**Computed effects of residue replacements in a 68-residue minibinder against L-threonylcarbamoyladenylate synthase**

The last residue of the target chain is an arginine, and it lies inside the binding site described here. The target is L-threonylcarbamoyladenylate synthase from Flavobacteriales, an enzyme family that helps make a modified base in transfer RNA; the chain shown may be one domain of it.

Target sequence: MNNELKNALNALKSGGIVLYQTDTIWGIGCDALSDVAAQKIFKIKKRDKSKALICLASSFEMIKKYALVKEVDNFIEVSKQTPTTFIFDNPKKISNYVTANKDTVAFRVPHNSFCIDLIKLFGKPIVSTSANVSGQKVPLNFSEIDSHIKDNVDYIVKNEKNKNSFSSSRILRLNDDGSFYKIR

Starting binder sequence: MSRAERRGRRALELHNLYTDPDDPREPLPELRPTAAVLGSPDVAAVFADERGRRFLYTRRGTLPRLVP

In silico complex, binder last:
């Protein structure tokens, strides 16, 4: 296990906040099951608590432990095309701060190996949200991340290697007829 | 309320729930229902932001699209 994975994992297990590169943009994250950790995210970002957060998982099979997932193969196929977040019904065990007390939860299976390996080692979903204070410009690279964010996380992953897309993921929801429609 | 209106309101709720005002392309506005209804059989709902910009959800569940 490399040092960046080990240190990020230790921070997550301690209820801490991690700044890390995802398959889209730099994000801050925490244990998605922890009310305390999720509240730290809202405080750092000054984010409206009525808004839900997005979770990362290592696979759609993992998501089935935390939400209603009807047809895994359909999600896998669509997710491979581009970074995609899906909205599922009936969240289980996920912090109510992450779901904003609603009966849905958003998950992405990220494309980058660091995130997949970290989630597998942690064994639980991880929150992912942009690395900026709410209302401020989303940083496109590490140097654009405001010092307020960098100073208030518990670990900064230092393994930036490849730039990902500058856009966020699309957000899709499954219709009753098996088709997907875009929420965002 | 019709099935199409219920579907459209659900899509609006999810849009607003997962809208991130920090999106670098432009802030995505909160959307609200509007009384204006287009006569197209493909239109499930019409929503508006605070500025009156209108967004469509189709019966096929395609992207909400800004309309003039």

That arginine, Arg184, belongs to a largely basic surface that includes Lys45, Arg47, Lys51, Lys102, Arg173 and Lys182. Between the charges lie greasy patches, notably Ile87, Ile183 and Tyr181. The starting binder lays its first helix across this surface. Its Leu14 packs against target Ile87, Arg173 and Ile183, and its Tyr18 against Ala52, Ile87 and Ala106. In the loop that follows, binder Asp20 and Asp22 form salt bridges with target Arg47 and Lys45.

All structures and binding outcomes here are computed, not measured in a laboratory. Each design alters the parent, meaning the best design so far; a design predicted to bind better becomes the next parent.

Design 1. The replacement is asparagine 16 to arginine, on the first helix. The backbone of Asn16 hydrogen-bonds to target Lys51. Predicted binding is improved, and this design becomes the parent. Arg16 keeps the same backbone bond. Elsewhere the pose shifts: Ala11 now packs on Tyr181 and Leu17 on Lys51, while Asp23 and Arg25 lose their hydrogen bonds to Ser168. The contacts of residue 16 do not themselves explain the gain.

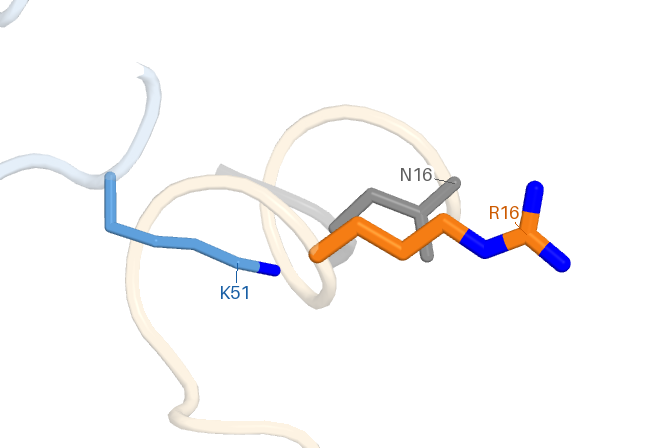
Close-up of asparagine 16 to arginine, with the old side chain gray, the new one orange and target Lys51 blue. Only one of the repeated predictions is pictured each time, with dashes for its possible hydrogen bonds; the description keeps to bonds found in a majority of the models.

Design 2. Three replacements are made together: leucine 14 to arginine, leucine 17 to phenylalanine and glutamate 26 to serine. Leu14 packs on Ile87, Arg173 and Ile183; Leu17 packs on Lys51, Ala52 and Lys102; Glu26 hydrogen-bonds to Ser168 and packs on Arg184. The design is much less likely to bind, by the model, and the parent stays. No reliable placement emerges, so new contacts cannot be read. Arg14 would put positive charge near Arg173, a plausible but unisolated cause.

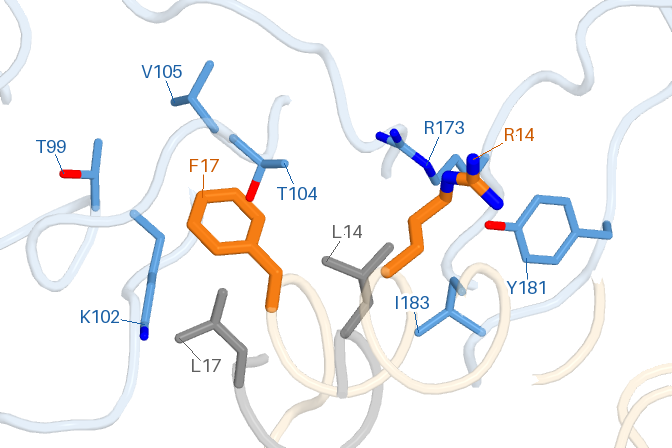
Close-up of leucine 17 to phenylalanine and leucine 14 to arginine, laid onto the earlier design's pose, with target Thr99, Lys102, Thr104, Val105, Arg173, Tyr181 and Ile183.

Design 3. Histidine 15 to leucine, leucine 17 to methionine, tyrosine 18 to tryptophan and arginine 25 to lysine are combined. His15 hydrogen-bonds to the backbone of Ile183. Tyr18 packs on Ala52, Ile87 and Ala106 and hydrogen-bonds to Thr104 and the backbone of Val105. Arg25 reaches Val138 and Ser167. The combination is predicted to be strongly deleterious; the parent is kept. Again the binder has no dependable position. Tryptophan is bulkier than tyrosine and may not fit, though the four replacements cannot be separated.

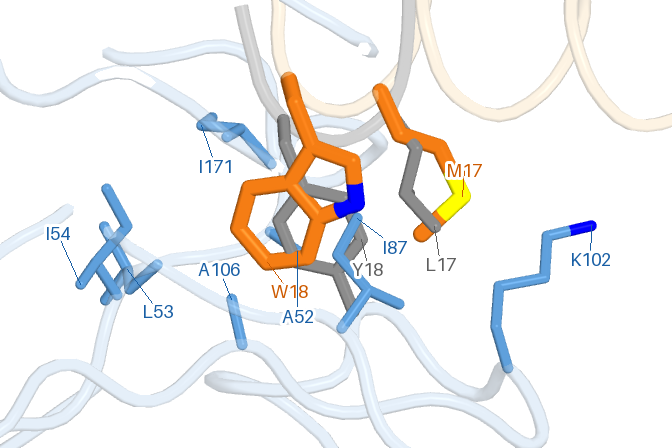
Close-up of tyrosine 18 to tryptophan and leucine 17 to methionine, with target Ala52, Leu53, Ile54, Ile87, Lys102, Ala106 and Ile171.

Design 4. The replacements are arginine 10 to isoleucine, alanine 11 to phenylalanine, arginine 16 to tyrosine and aspartate 22 to glycine. Arg10 forms a salt bridge with Asp103, Ala11 packs on Tyr181, and Asp22 packs on Gly135. Predicted binding is reduced, and the parent remains. Ile10 has no steady contact and Gly22 only grazes the loop at Gly135 to Val138, whereas Phe11 adds Ile183 and Tyr16 adds Ser50. Losing the charge pair with Asp103 may outweigh the added packing.

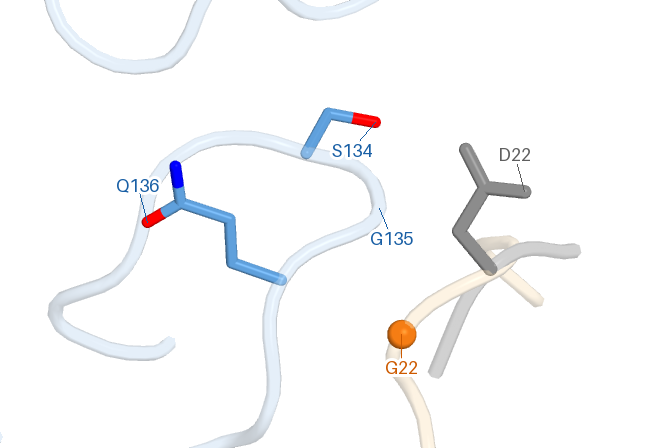
Close-up of aspartate 22 to glycine, with target Ser134, Gly135 and Gln136.

Design 5. Here alanine 11 becomes isoleucine, arginine 25 serine and glutamate 26 tyrosine. Ala11 packs on Tyr181, Arg25 on Val138 and Ser167, and Glu26 on Arg184 while hydrogen-bonding to Ser168. The set is predicted to be damaging, so the parent is unchanged. Ile11 gains Ile183, but Ser25 touches nothing steadily, and Tyr26 retains only Arg184. The lost polar contacts in the loop are a likely contributor.

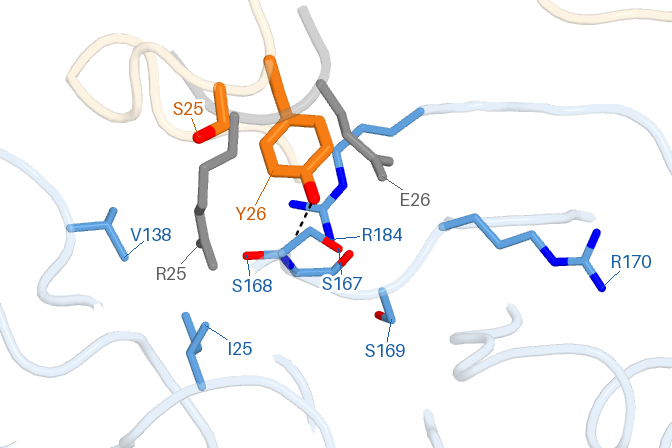
Close-up of arginine 25 to serine and glutamate 26 to tyrosine, with target Ile25, Val138, Ser167, Ser168, Ser169, Arg170 and Arg184.

Design 6. Arginine 10 to leucine, leucine 17 to tyrosine and tyrosine 57 to lysine are introduced together. Arg10 pairs with Asp103, Leu17 lies on Lys51, Ala52 and Lys102, and Tyr57 makes only slight contact with Tyr181. The model predicts a large loss, and the parent stands. The binder's placement is too uncertain to yield contacts. Leu10 cannot pair with Asp103, which may matter, but the shares of the three are unknown.

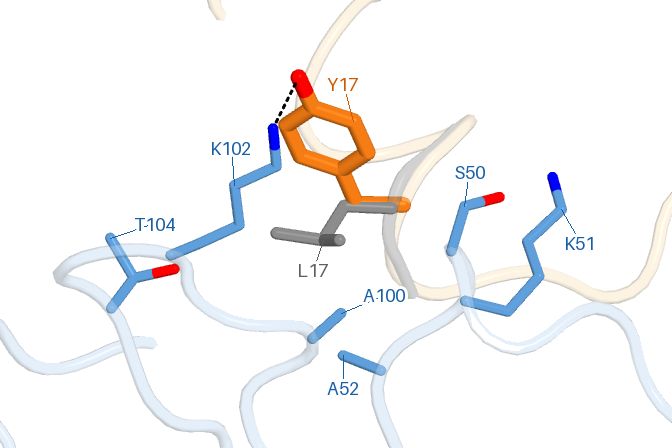
Close-up of leucine 17 to tyrosine, with target Ser50, Lys51, Ala52, Ala100, Lys102 and Thr104.

Design 7. The replacements are arginine 10 to glutamine, leucine 17 to alanine and proline 21 to phenylalanine. Arg10 and Leu17 hold the contacts just described; Pro21 lightly meets Lys51. Predicted binding is sharply reduced, leaving the parent in place. Gln10 merely brushes Arg173, and Phe21 finds no steady partner. Ala17 keeps its backbone bond to Ala52 but packs only on Lys102, as its small side chain would suggest. Tyr18 also loses its bonds to Thr104 and Val105.

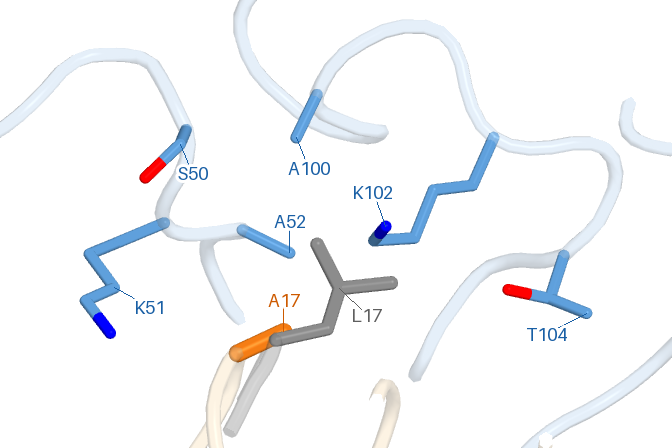
Close-up of leucine 17 to alanine, with target Ser50, Lys51, Ala52, Ala100, Lys102 and Thr104.

Design 8. Alanine 11 to isoleucine is made alone. Ala11 packs on Tyr181. By the model, the design is less likely to bind, and the parent is retained. Ile11 still packs on Tyr181 only. Meanwhile His15 exchanges its hydrogen bond to the Ile183 backbone for packing on that residue, and Glu26 loses Ser168. Those lost hydrogen bonds may account for the decline.

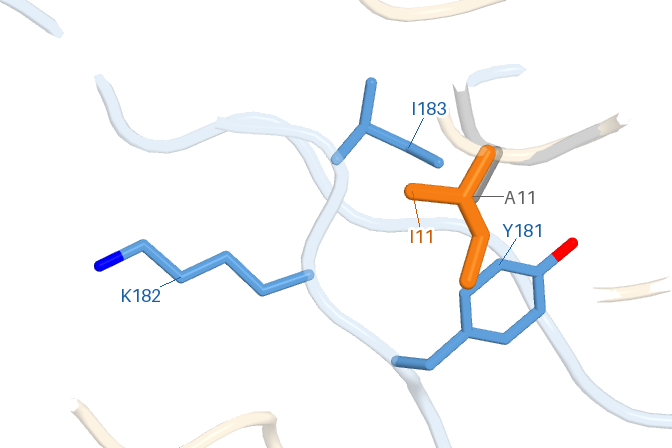
Close-up of alanine 11 to isoleucine, with target Tyr181, Lys182 and Ile183.

Design 9. Four replacements are combined: histidine 15 to tyrosine, glutamate 26 to tyrosine, tyrosine 57 to phenylalanine and proline 64 to tyrosine. His15 hydrogen-bonds to the Ile183 backbone, Glu26 contacts Ser168 and Arg184, Tyr57 grazes Tyr181, and Pro64 touches nothing steadily. The set is predicted to be advantageous and becomes the parent. Tyr15 packs on Ile183; Tyr26 keeps its bond to Ser168 and packs on both Ser168 and Arg184. Residues 57 and 64 have no steady contact. The broader aromatic surfaces probably help, but no single replacement can be credited.

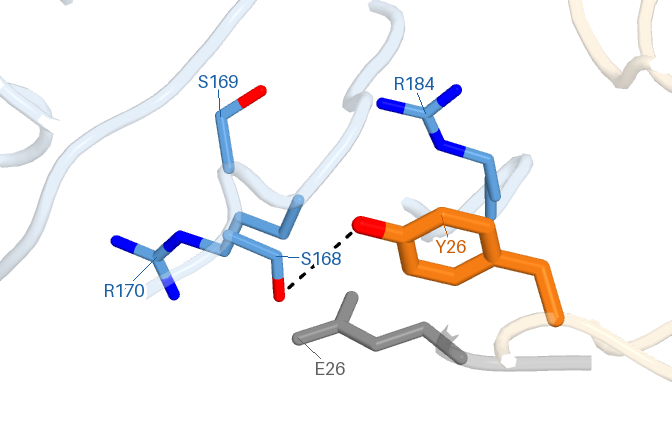
Close-up of glutamate 26 to tyrosine, with target Ser168, Ser169, Arg170 and Arg184.

Design 10. Threonine 62 to asparagine is tested alone, on a strand away from the target. Thr62 has no steady contact. Predicted binding is essentially unchanged, and the parent stays. Asn62 has no steady contact either, which fits the neutral result, although Tyr18 loses its bond to the Val105 backbone.

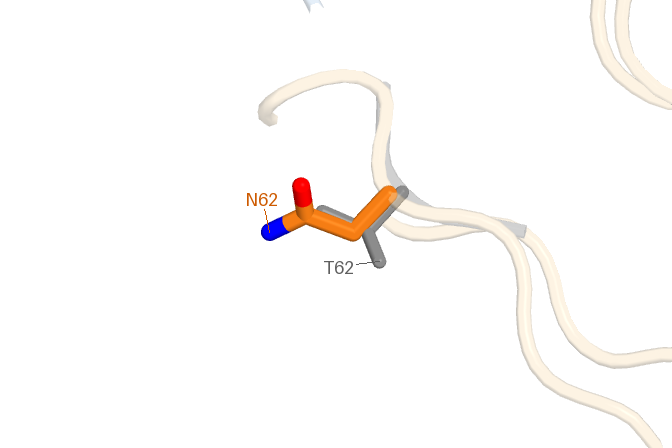
Close-up of threonine 62 to asparagine, with no target residue close enough to be drawn.

Design 11. Leucine 14 to valine, proline 21 to alanine and arginine 60 to alanine are made together. Leu14 packs on Ile87, Arg173 and Ile183, Pro21 on Lys51, and Arg60 only skims Tyr181. A predicted loss follows, and the parent is kept. Val14 no longer packs on Arg173, Ala21 hardly reaches Lys51, and the backbone at Ala60 bonds to Asn175. Valine's shorter side chain may leave the Leu14 site underfilled.

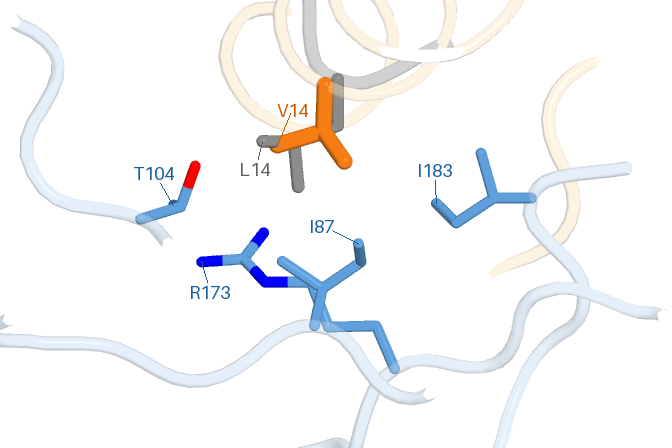
Close-up of leucine 14 to valine, with target Ile87, Thr104, Arg173 and Ile183.

Design 12. The replacements are arginine 10 to lysine, glutamate 13 to aspartate and leucine 17 to isoleucine. Arg10 pairs with Asp103, Glu13 barely meets Lys102, and Leu17 packs on Lys51, Ala52 and Lys102. Together they are predicted to be tolerated, with no real change, so the parent stands. Lys10 keeps the Asp103 salt bridge, Asp13 forms one with Lys102, and Ile17 still packs on Ala52 and Lys102. Each replacement conserves charge or greasiness, which probably explains the tolerance.

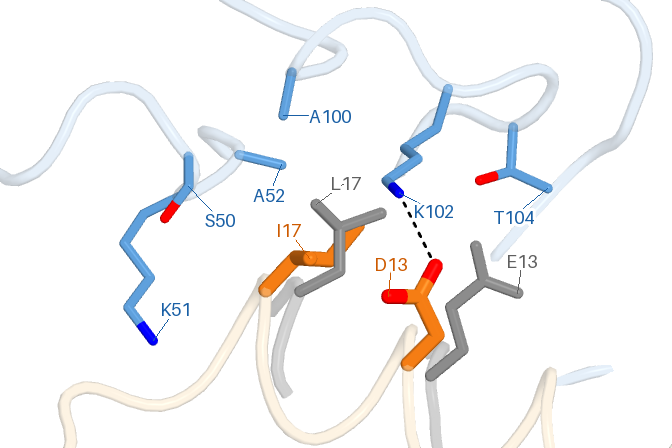
Close-up of leucine 17 to isoleucine and glutamate 13 to aspartate, with target Ser50, Lys51, Ala52, Ala100, Lys102 and Thr104.

Design 13. Alanine 11 to isoleucine is made alone again, now on a parent carrying Tyr15 and Tyr26. Ala11 lightly touches Tyr181 and Ile183. The replacement is predicted to be neutral, and the parent remains. Ile11 packs on both residues and Tyr15 gains Arg184, but Tyr26 loses its bond to Ser168. Gains and losses may cancel.

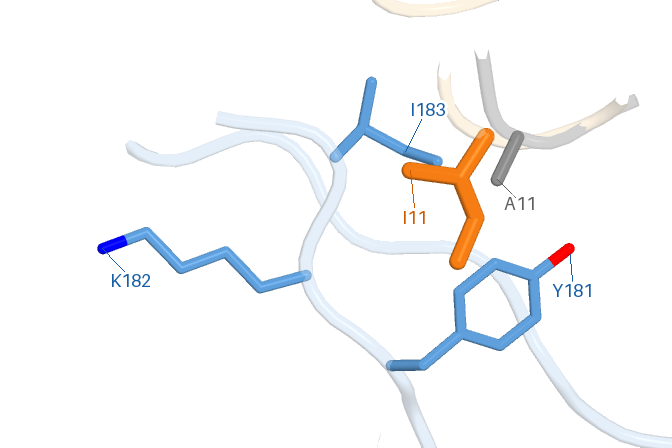
Close-up of alanine 11 to isoleucine, with target Tyr181, Lys182 and Ile183.

Design 14. Arginine 25 to serine is the only replacement. Arg25 makes slight contact with Val138 and Ser168. Binding is predicted to be about the same; the parent does not change. Ser25 has no steady contact, and Tyr26 again loses Ser168. Since Arg25 contributed little contact, its removal may cost little.

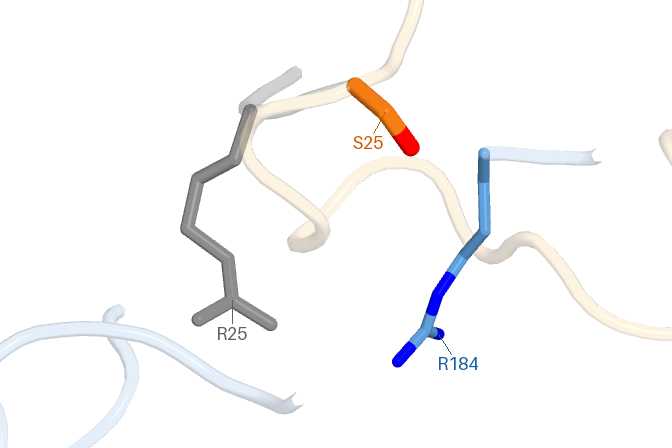
Close-up of arginine 25 to serine, with the old binder laid onto the new pose and target Arg184 drawn.

Design 15. Alanine 11 to isoleucine and arginine 25 to serine are combined with proline 24 to alanine. Ala11 and Arg25 have the light contacts already noted, and Pro24 has none that is steady. There is a predicted gain, and this design becomes the parent. Ile11 packs on Tyr181 and Ile183, while Ser25 packs on Ser167 and hydrogen-bonds to the Ser168 backbone. Ala24 remains without contact, though alanine is less rigid than proline and may let the loop settle. Proline 24 to alanine was not tried alone, so the source of the gain stays open.

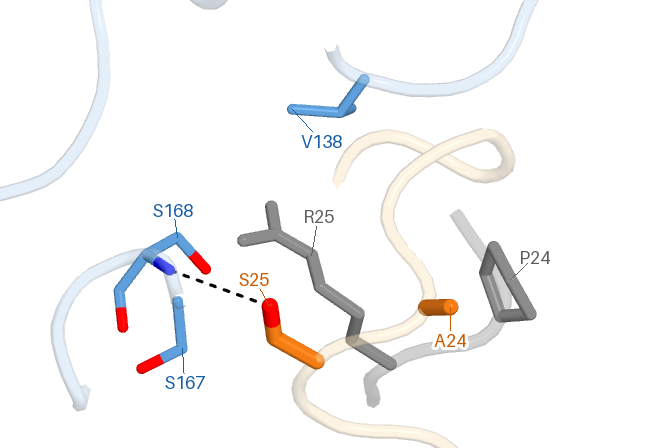
Close-up of arginine 25 to serine and proline 24 to alanine, with target Val138, Ser167 and Ser168.

Design 16. Threonine 19 to alanine, tyrosine 26 to phenylalanine and threonine 58 to aspartate are introduced. Thr19 hydrogen-bonds to Arg184 and packs on it. Tyr26 hydrogen-bonds to the backbones of Ser168 and Arg170 and packs on Ser168, Ser169, Arg170 and Arg184. Thr58 has no steady contact. The model predicts a severe loss, and the parent is retained. Ala19 scarcely reaches Arg184, and Phe26 packs on Arg184 alone. Both new side chains lack a hydroxyl, a likely reason for the lost hydrogen bonds.

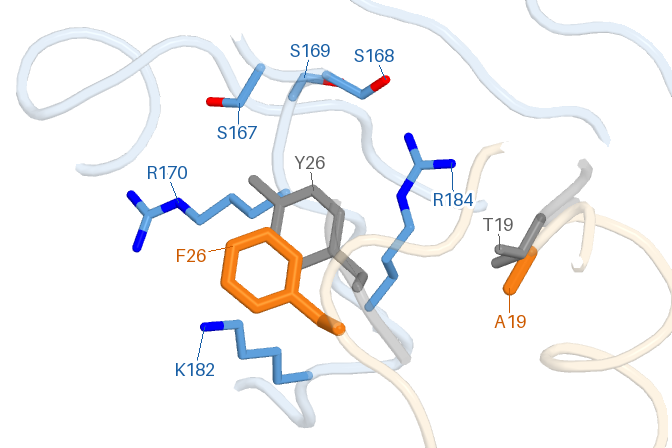
Close-up of tyrosine 26 to phenylalanine and threonine 19 to alanine, with target Ser167, Ser168, Ser169, Arg170, Lys182 and Arg184.

Design 17. Arginine 16 to leucine is made alone. The backbone of Arg16 hydrogen-bonds to Lys51. The replacement is predicted to be deleterious, so the parent stays. Leu16 keeps that backbone bond, but Tyr15 no longer packs on Ile183 and Asp20 loses its salt bridge with Arg47. The local contacts do not explain the loss; these shifts nearby may contribute.

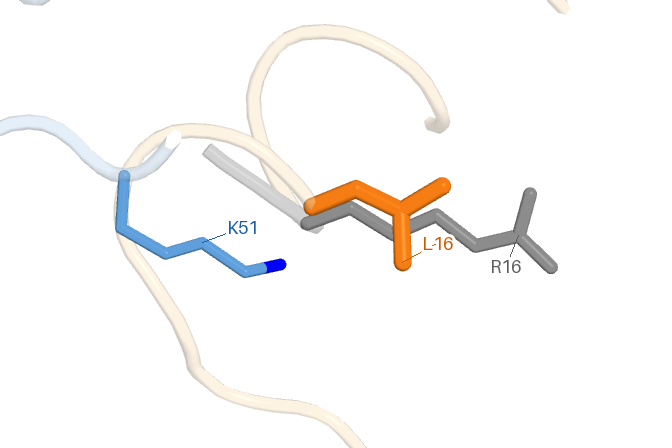
Close-up of arginine 16 to leucine, with target Lys51.

The overall best is Design 15, whose predicted binding is far better than that of the starting binder.

Best binder sequence: MSRAERRGRRILELYRLYTDPDDASYPLPELRPTAAVLGSPDVAAVFADERGRRFLFTRRGTLYRLVP

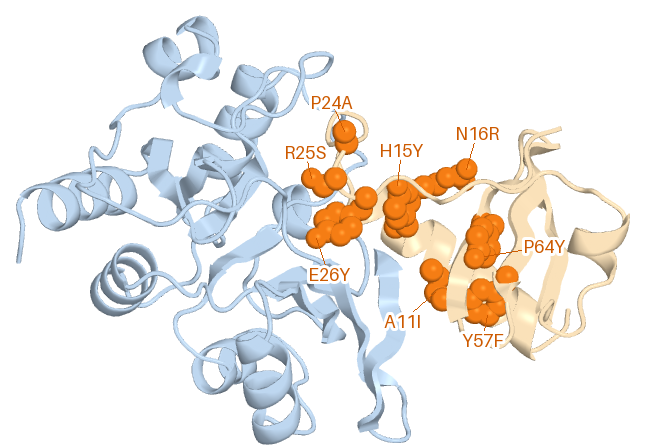
The whole complex, target pale blue and binder pale orange, with side chains that differ from the start as orange spheres.

**What this target wants from a binder**

The predictions favor a helix with a greasy face and a loop rich in polar contacts. At position 14, leucine fits against Ile87, Arg173 and Ile183; arginine and valine both appeared in losing combinations. Position 17 favors leucine, with isoleucine tolerated in a conservative set, while phenylalanine, methionine, tyrosine and alanine all accompanied large losses. Tyr18 combines packing with hydrogen bonds, and the one set that changed it, to tryptophan, failed badly.

Position 10 appears to need a positive charge facing Asp103: lysine was tolerated, whereas isoleucine, leucine and glutamine came with losses. Arginine is favored at 16, where single replacements support it in both directions, though the contacts do not say why. Tyrosine looks suitable at 15 and 26, but Tyr26 also appeared in a losing set on an earlier parent. Its hydroxyl seems useful, as does that of Thr19, although these were removed together. Asp20 and Asp22 suit the basic surface; Asp20 was never varied, and glycine at 22 was tested only in a losing group.

Isoleucine at 11 and serine at 25 depend on their surroundings: each was neutral alone on the later parent, and both joined a gain alongside Ala24. The predictions advise against swapping the core greasy residues for charged or undersized ones, removing the charge at position 10, or stripping hydroxyls from the loop near Ser168 and Arg184.